Edits to a minibinder against an alveolate dynein light chain

The target is a dynein light chain from Alveolata, and the binder is a miniprotein of 75 residues.

Target sequence: MESKDGKNAKIVIRNQEMPEDMRKDAEEQATKAVEMYKHVRDIADHIRRFFDSKHQPTWNCIVGRYFGSKVTYESKRYIYFSIGQLSVLLWRCA

Starting binder: MSRRLRLEQRGGDEIVPELEEAAGPPVEEVVVLARADPATIRAHRRAAERLRREGYDVRVEVDGDYVIMEISRRR

Co-folded model of the target and the binder:
């Protein structure tokens, strides 16, 4: 999926349990990903690879317009946010 | 009501995708990246079969330590 609003997309945090530095990383990398990639797969993969590299593996990532979740996550390793019309769920299993 | 993807984590590392009824648009394009253990891979492949019966285009791929499930509306 391609987002027309990628460069100017507004980030809205919907729910989080994540340290500020990690949250800022998620926002920055999502912004970069939507600017660099047209396809949702590439966006999701960009965010996941960054987090595996900087914040230790193994991170799970879902990107799409509309989905639900019921996940168990490691303390302070969960964020759910939107960027433009895309929703991003990013978490690490305990 | 439309159907949407819900990711449910079960025991430890097993992540099981499910379809659920929800108010809102149907699944248009969702990508799931999850750790590739045998149970998760099987769950994603079974979910892909169910989603294909519901009329979605679904690709499931294992790439390194990850299972990748791409779901889109059939054209």
């Amino acid at each position: 999926m391609e987002s027309k609003d990628g460069k100017n997309a507004k980030i809205v945090i919907r729910n989080q349990e994540m340290p500020e530095d990690m949250r800022k990383d998620a926002e920055e990398q999502a912004t970069k990903a939507v600017e660099m990639y047209k396809h949702v797969r590439d966006i999701a993969d960009h965010i996941r690879r960054f987090f595996d590299s900087k914040h230790q593996p193994t991170w799970n990532c879902i990107v799409g317009r509309y989905f639900g979740s019921k996940v168990t996550y490691e303390s302070k390793r969960y964020i759910y946010f939107s960027i433009g019309q895309l929703s991003v769920l990013l978490w690490r299993c305990a | 009501m439309s159907r949407r993807l819900r990711l449910e984590q079960r025991g430890g590392d097993e992540i099981v995708p499910e379809l659920e009824e929800a108010a809102g648009p149907p699944v248009e394009e969702v990508v799931v990246l999850a750790r590739a253990d045998p149970a998760t891979i099987r769950a994603h492949r079974r979910a892909a079969e169910r989603l294909r019966r519901e009329g979605y285009d679904v690709r499931v791929e294992v790439d390194g330590d990850y299972v990748i499930m791409e779901i889109s509306r059939r054209r």

The site spans two target strands, their neighboring loops and a helix running through Val40, Arg41, Ala44, Asp45, Arg48 and Asp52. The binder's first strand pairs with the backbone of target Gly68 and Lys70, and its third with Cys61 and Val63. All structures here are computed, so every effect on binding is a prediction and not a measurement. Each step is compared with the baseline, the best design up to that point.

1. Lysine goes in place of binder Arg6, which lies against target Gly68 and Ser69 from the first strand. The variant scores level with the baseline and is not kept. Lysine touches the same residues, suggesting that either long, basic side chain serves here.

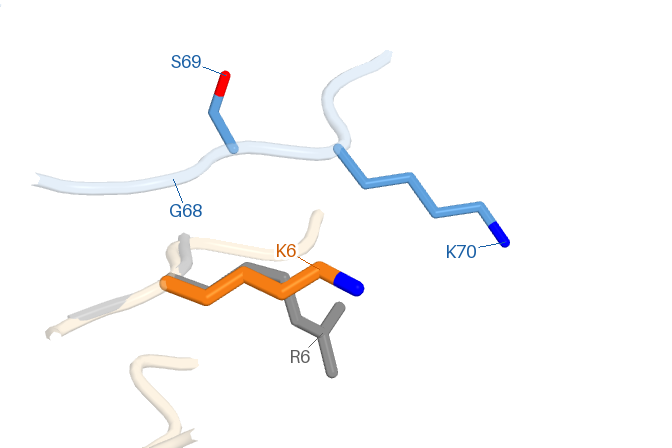
Lysine in place of binder Arg6 near target Gly68, Ser69 and Lys70, with the old side chain gray, the new one orange and target residues blue. Only one of the repeated predictions is pictured each time, with dashes for its possible hydrogen bonds; a bond that most other predictions lack is treated as absent in the text.

2. The edit is lysine in place of Leu33, a third-strand residue that rests on Ala44, Asp45 and Arg48 of the target helix and pairs with the Cys61 backbone. It is expected to reduce affinity sharply and is discarded. No reliable binding arrangement emerges. A charge probably sits poorly in this nonpolar contact, even with Asp45 nearby.

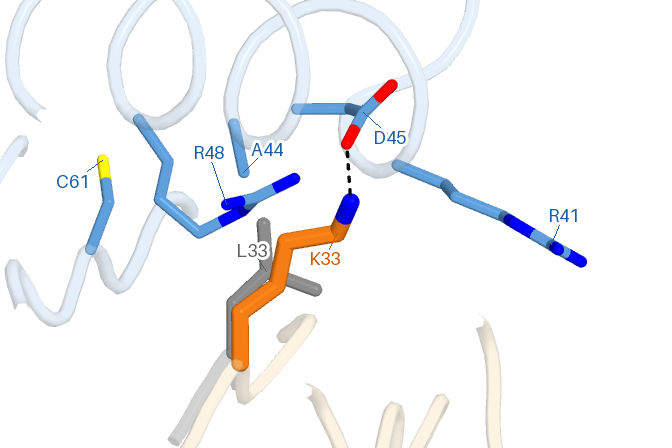
Lysine in place of binder Leu33, with target Arg41, Ala44, Asp45, Arg48 and Cys61.

3. Arginine goes in place of both Leu7 and Asp63. Leu7 touches target Ile62 and pairs with the Gly68 and Lys70 backbone, while Asp63, on the fourth strand, has no lasting contact. The variant comes out far behind in the prediction and is dropped. Its placement on the target is uncertain. A charge beside hydrophobic Ile62 is a plausible cause, although the edits cannot be separated.

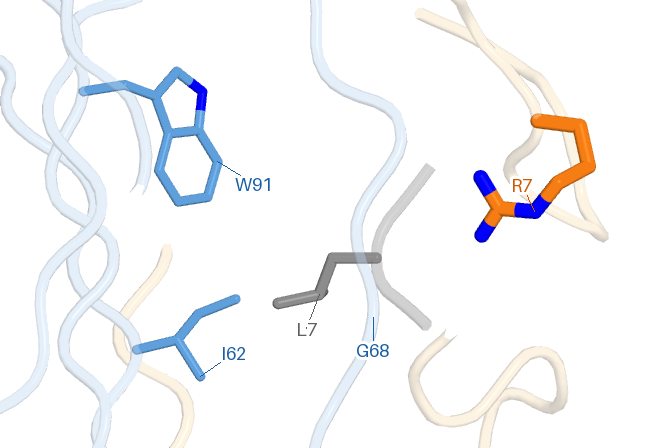
Arginine in place of binder Leu7, overlaid on the earlier design's pose, with target Ile62, Gly68 and Trp91.

4. This step puts threonine in place of Arg4, which lies against target Tyr66 and Phe67, and glutamine in place of the non-contacting Asp63. The modelled interaction is essentially unchanged, so the baseline stays. Thr4 only grazes target Phe67 and Gly68, while Gln63 hydrogen-bonds to Arg41. Binder Ala22 loses touch with target Tyr66, and binder Glu28 loses its salt bridge to Arg65. The gain and losses may cancel.

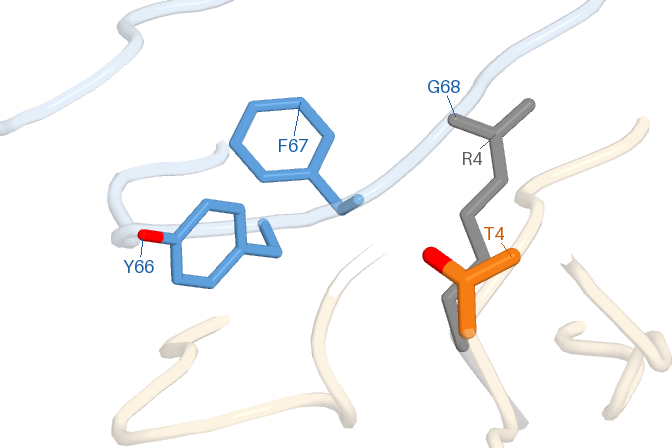
Threonine in place of binder Arg4, with target Tyr66, Phe67 and Gly68.

5. Phenylalanine goes in place of Glu8, which touches target Lys70, and glutamate in place of Val31, which meets target Val40 and Arg41 and pairs with the Val63 backbone. Together they are predicted to destabilize the complex severely, and neither is retained. The model finds no dependable pose. Glu31 may bury a charge against Val40, and Phe8 removes an acid beside a lysine; either could be responsible.

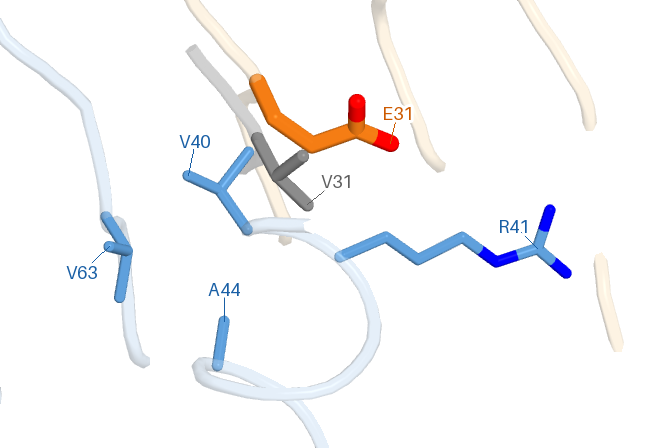
Glutamate in place of binder Val31, with target Val40, Arg41, Ala44 and Val63.

6. The edits are methionine in place of Arg35 and phenylalanine in place of Glu70. Arg35 touches target Thr58 and bonds through its backbone to Asn60, while Glu70, on the fifth strand, forms a salt bridge with target Arg41. The variant scores far below the baseline and is set aside. Its binding geometry is unresolved. Losing the acid beside Arg41 may matter, but neither edit is tested alone.

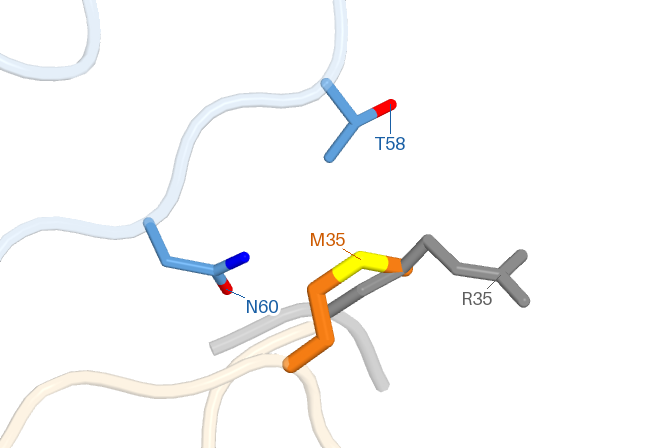
Methionine in place of binder Arg35, with target Thr58 and Asn60.

7. Phenylalanine goes in place of the binder's Tyr66, a fifth-strand residue that rests on target Arg48 and Thr58 and hydrogen-bonds to Asp52 and the Trp59 backbone. The modelled interaction gets weaker, and tyrosine stays. The ring keeps its packing, but those hydrogen bonds disappear with the hydroxyl. That loss likely outweighs a new backbone bond between binder Glu29 and target Arg65.

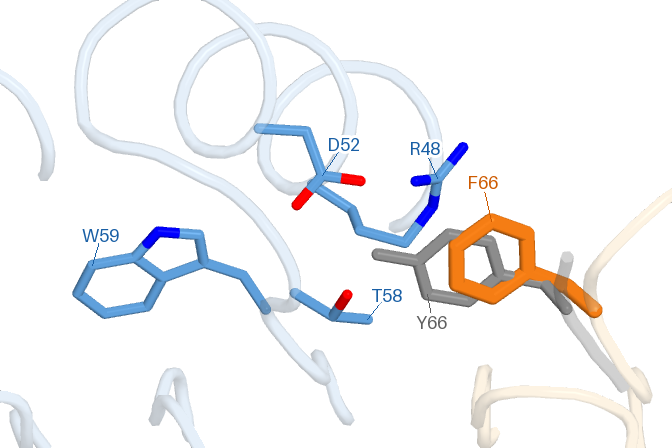
Phenylalanine in place of binder Tyr66, with target Arg48, Asp52, Thr58 and Trp59.

8. Aspartate goes in place of Arg4, the neighbor of target Tyr66 and Phe67, along with glutamine in place of the non-contacting Asp63. This pair comes out behind in the prediction and is not kept. Asp4 holds no stable contact, Gln63 merely brushes target Arg41, and packing is lost between binder Ala22 and target Tyr66 and between binder Glu70 and Arg41. Only position 4 differs from step 4, which points to aspartate, perhaps because a short acid suits neither a strand nor aromatic neighbors.

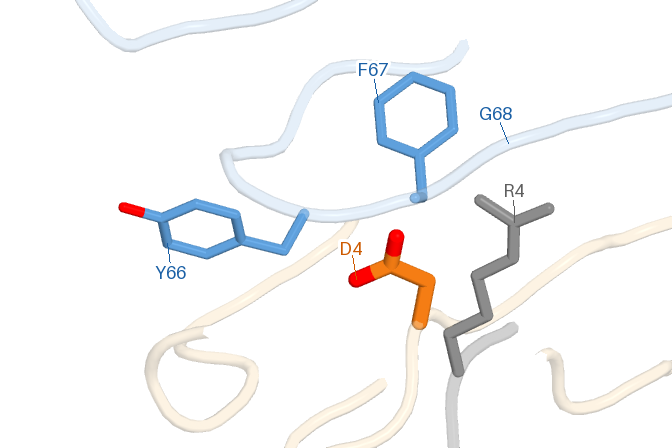
Aspartate in place of binder Arg4, with target Tyr66, Phe67 and Gly68.

9. The edit is methionine in place of Leu33, which sits against target Ala44, Asp45 and Arg48 and pairs with Cys61. It is predicted to stabilize the complex, and the variant becomes the baseline. Met33 keeps these contacts, while binder Tyr66 gains packing against target Trp59 and binder Glu29 leaves Val40. A flexible, unbranched side chain may fit the helix better while staying uncharged, unlike lysine.

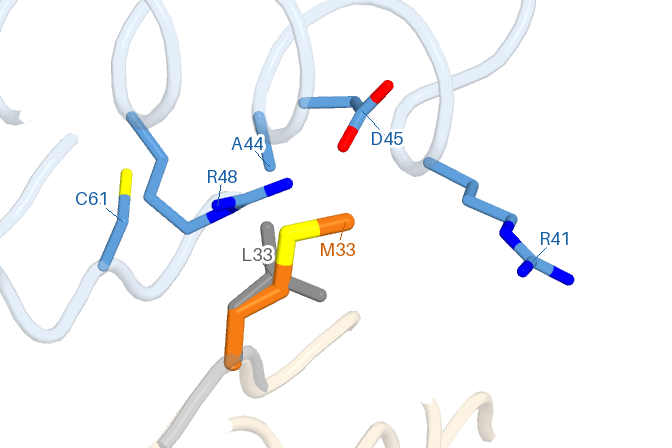
Methionine in place of binder Leu33, with target Arg41, Ala44, Asp45, Arg48 and Cys61.

10. Leucine goes in place of Ile15, a second-strand residue touching target Asn60 and Trp91 in the current baseline. The variant scores above that baseline and replaces it. Leu15 keeps only the Trp91 contact, but binder Leu7 now reaches Trp91 too, and binder Gln9 gains a hydrogen bond to Thr72. Moving the side-chain branch outward may let the first strand settle closer.

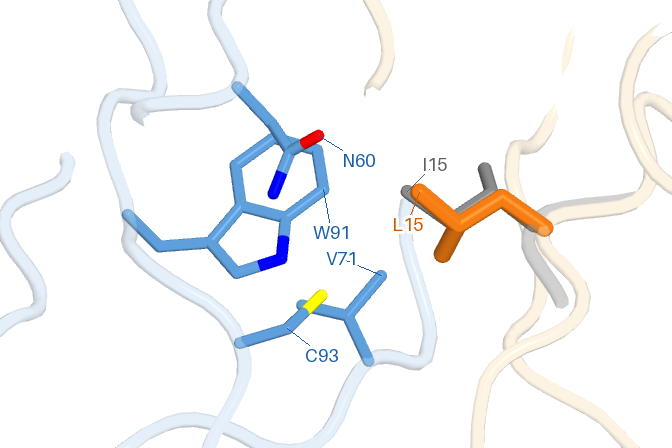
Leucine in place of binder Ile15, with target Asn60, Val71, Trp91 and Cys93.

11. Leucine returns in place of Met33, which now lies against target Arg41, Ala44 and Asp45 and pairs with Cys61. The reversal is expected to reduce affinity, so methionine remains. Leu33 touches Arg48 instead of Arg41. Binder Gln9 loses its new bond to Thr72, binder Val31 its packing on Val63, and binder Tyr66 its packing on Trp59. As in step 9, methionine appears to help the surrounding interface fit.

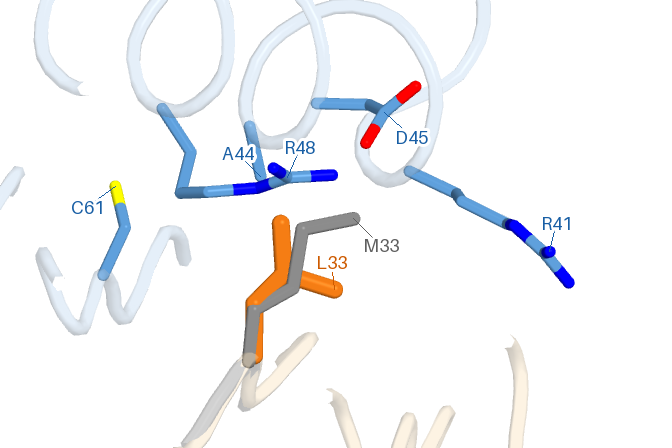
Leucine in place of binder Met33, with target Arg41, Ala44, Asp45, Arg48 and Cys61.

12. This step puts isoleucine in place of Val32, which touches target Ile62, and leucine in place of Met69, a fifth-strand residue with no regular target contact. The modelled interaction gets stronger, and both edits carry forward. Ile32 still meets Ile62, Leu69 stays off the interface, and binder Val30 gains contact with target Gly64. Fuller hydrophobic packing or a better-packed binder could explain the gain; the step does not distinguish them.

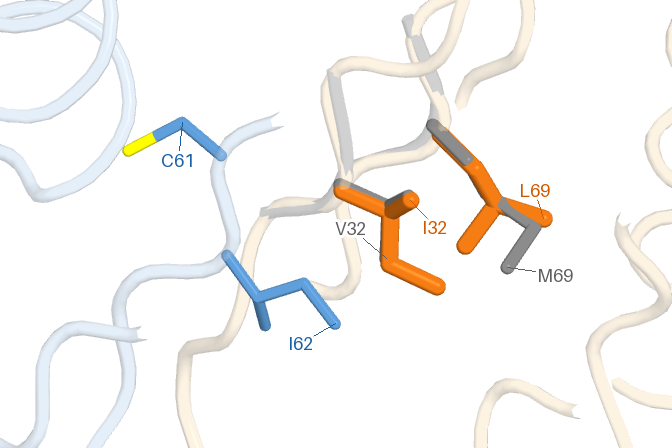
Isoleucine in place of binder Val32 and leucine in place of Met69, with target Cys61 and Ile62.

13. Alanine goes in place of Val27 and asparagine in place of Asp57, both loop residues without persistent target contacts. The variant comes out ahead in the prediction and becomes the baseline. Neither new residue engages the target, so the contacts do not explain the result.

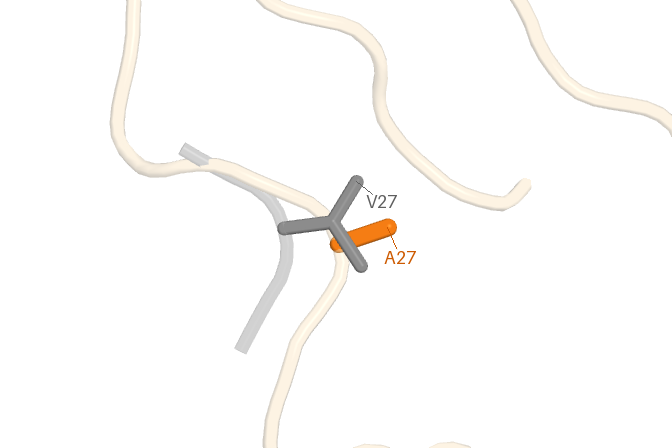
Alanine in place of binder Val27, with no target residue near enough to be drawn.

14. Tyrosine goes in place of both Arg6, which touches target Gly68 and Ser69, and Glu61, which forms a salt bridge from the fourth strand to target Arg41. The variant scores far below the baseline and is dropped. Tyr6 keeps only Gly68, Tyr61 hardly reaches Arg41, and binder Ala22 leaves target Tyr66. Binder Glu28 and Glu70 gain salt bridges to Arg65 and Arg41, respectively. Losing the Glu61 charge pair may be costly nonetheless, though Tyr6 could also contribute.

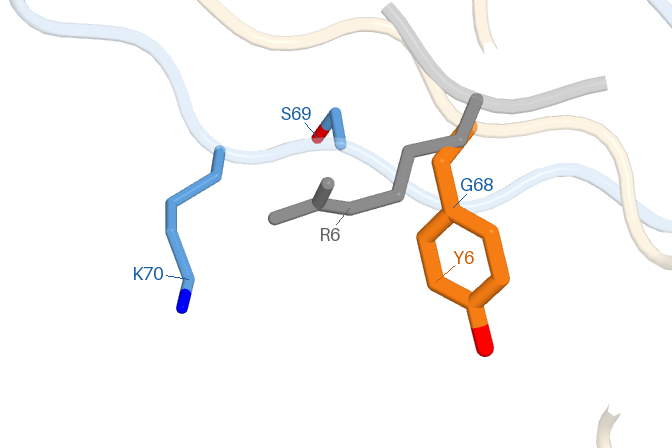
Tyrosine in place of binder Arg6, with target Gly68, Ser69 and Lys70.

15. The edit is aspartate in place of Glu61, the salt-bridge partner of target Arg41. Predicted affinity is about the same, and the baseline stands. Asp61 keeps the bridge, and binder Glu70 also pairs with Arg41. Charge seems to matter more than length here.

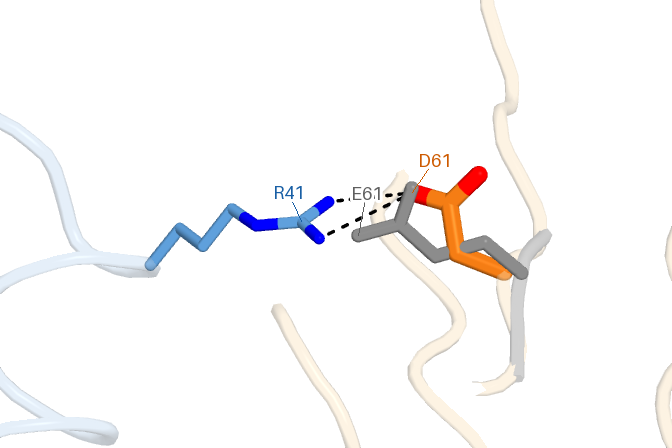
Aspartate in place of binder Glu61, with target Arg41.

16. Histidine goes in place of binder Tyr66, which now contacts target Arg48, Asp52, Thr58 and Trp59 and hydrogen-bonds to Asp52 and the Trp59 backbone. The variant comes out even in the prediction and is not adopted. His66 keeps the packing on Arg48 and Thr58 and the bond to Trp59, but loses Asp52. Binder Val30 and Glu70 lose their packing on Gly64 and Arg41, respectively. Since phenylalanine falls behind, a ring able to bond to the Trp59 backbone appears to be what counts.

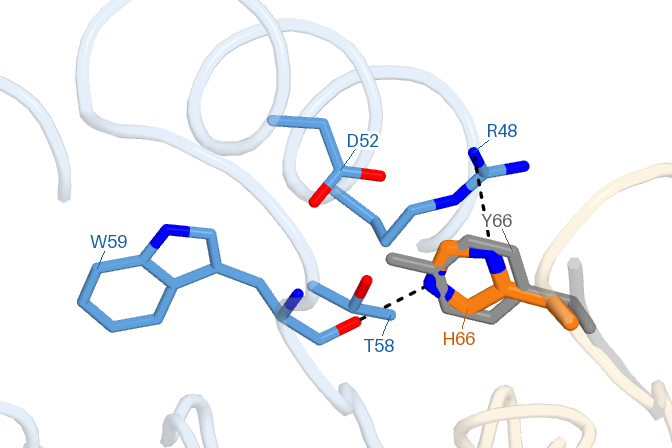
Histidine in place of binder Tyr66, with target Arg48, Asp52, Thr58 and Trp59.

17. Asparagine goes in place of Leu7, which lies against target Ile62 and Trp91 and pairs with Gly68 and Lys70. The edit is predicted to destabilize the complex greatly and is discarded. The binder shifts, leaving Asn7 without a lasting contact. Binder Arg4 leaves target Tyr66 and Phe67, binder Glu18 takes up backbone pairing with Gly68, and binder Arg10 lands against the like-charged Lys70. Consistent with step 3, a hydrophobic side chain probably anchors this strand.

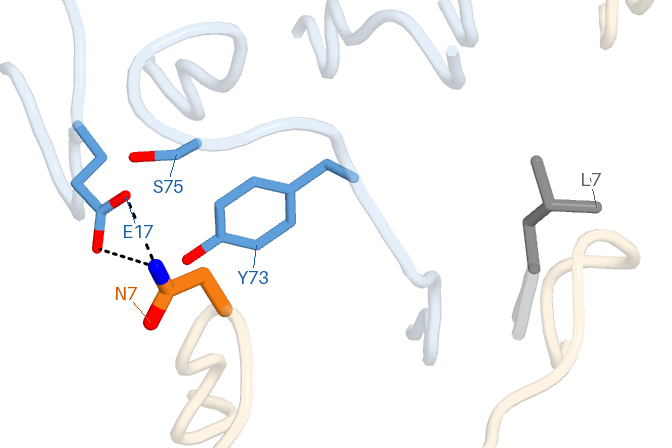
Asparagine in place of binder Leu7, with the old binder overlaid on the new pose and target Glu17, Tyr73 and Ser75 drawn.

The best design is that of step 13, carrying Leu15, Ala27, Ile32, Met33, Asn57 and Leu69. It scores far above the starting binder in the prediction, and its interface is modelled with confidence.

Final binder: MSRRLRLEQRGGDELVPELEEAAGPPAEEVVIMARADPATIRAHRRAAERLRREGYNVRVEVDGDYVILEISRRR

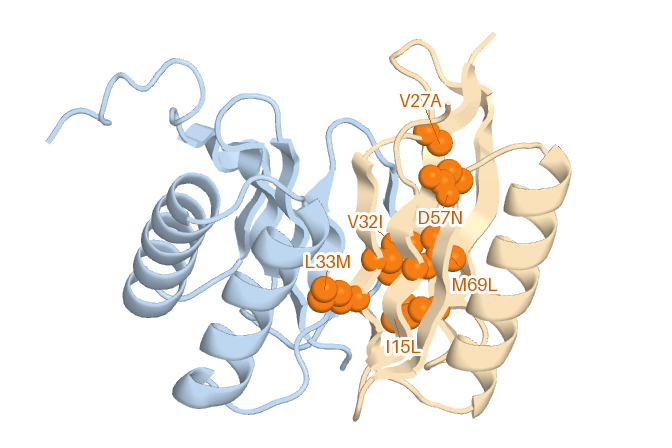
The final complex, with the target pale blue, the binder pale orange and side chains that differ from the start as orange spheres.

The predictions favor a binder that pairs its strands with target Gly68 and Lys70 on one side and Cys61 and Val63 on the other, supported by nonpolar side chains. Leucines at binder positions 7 and 15 cover target Trp91, with Leu7 and Ile32 meeting Ile62. Against the target helix, methionine is preferred to leucine at binder position 33, next to the nonpolar Val31. Binder position 66 suits a hydrogen-bonding ring, tyrosine or histidine, that reaches the target's Trp59 backbone. Acids at binder positions 61 and 70 complement target Arg41, although their removal is tested only alongside other edits.

The predictions disfavor a polar residue at binder position 7, lysine at 33, aspartate at 4 and phenylalanine at 66. Charges at 7 and 31 also look unfavorable, on the weaker evidence of paired edits.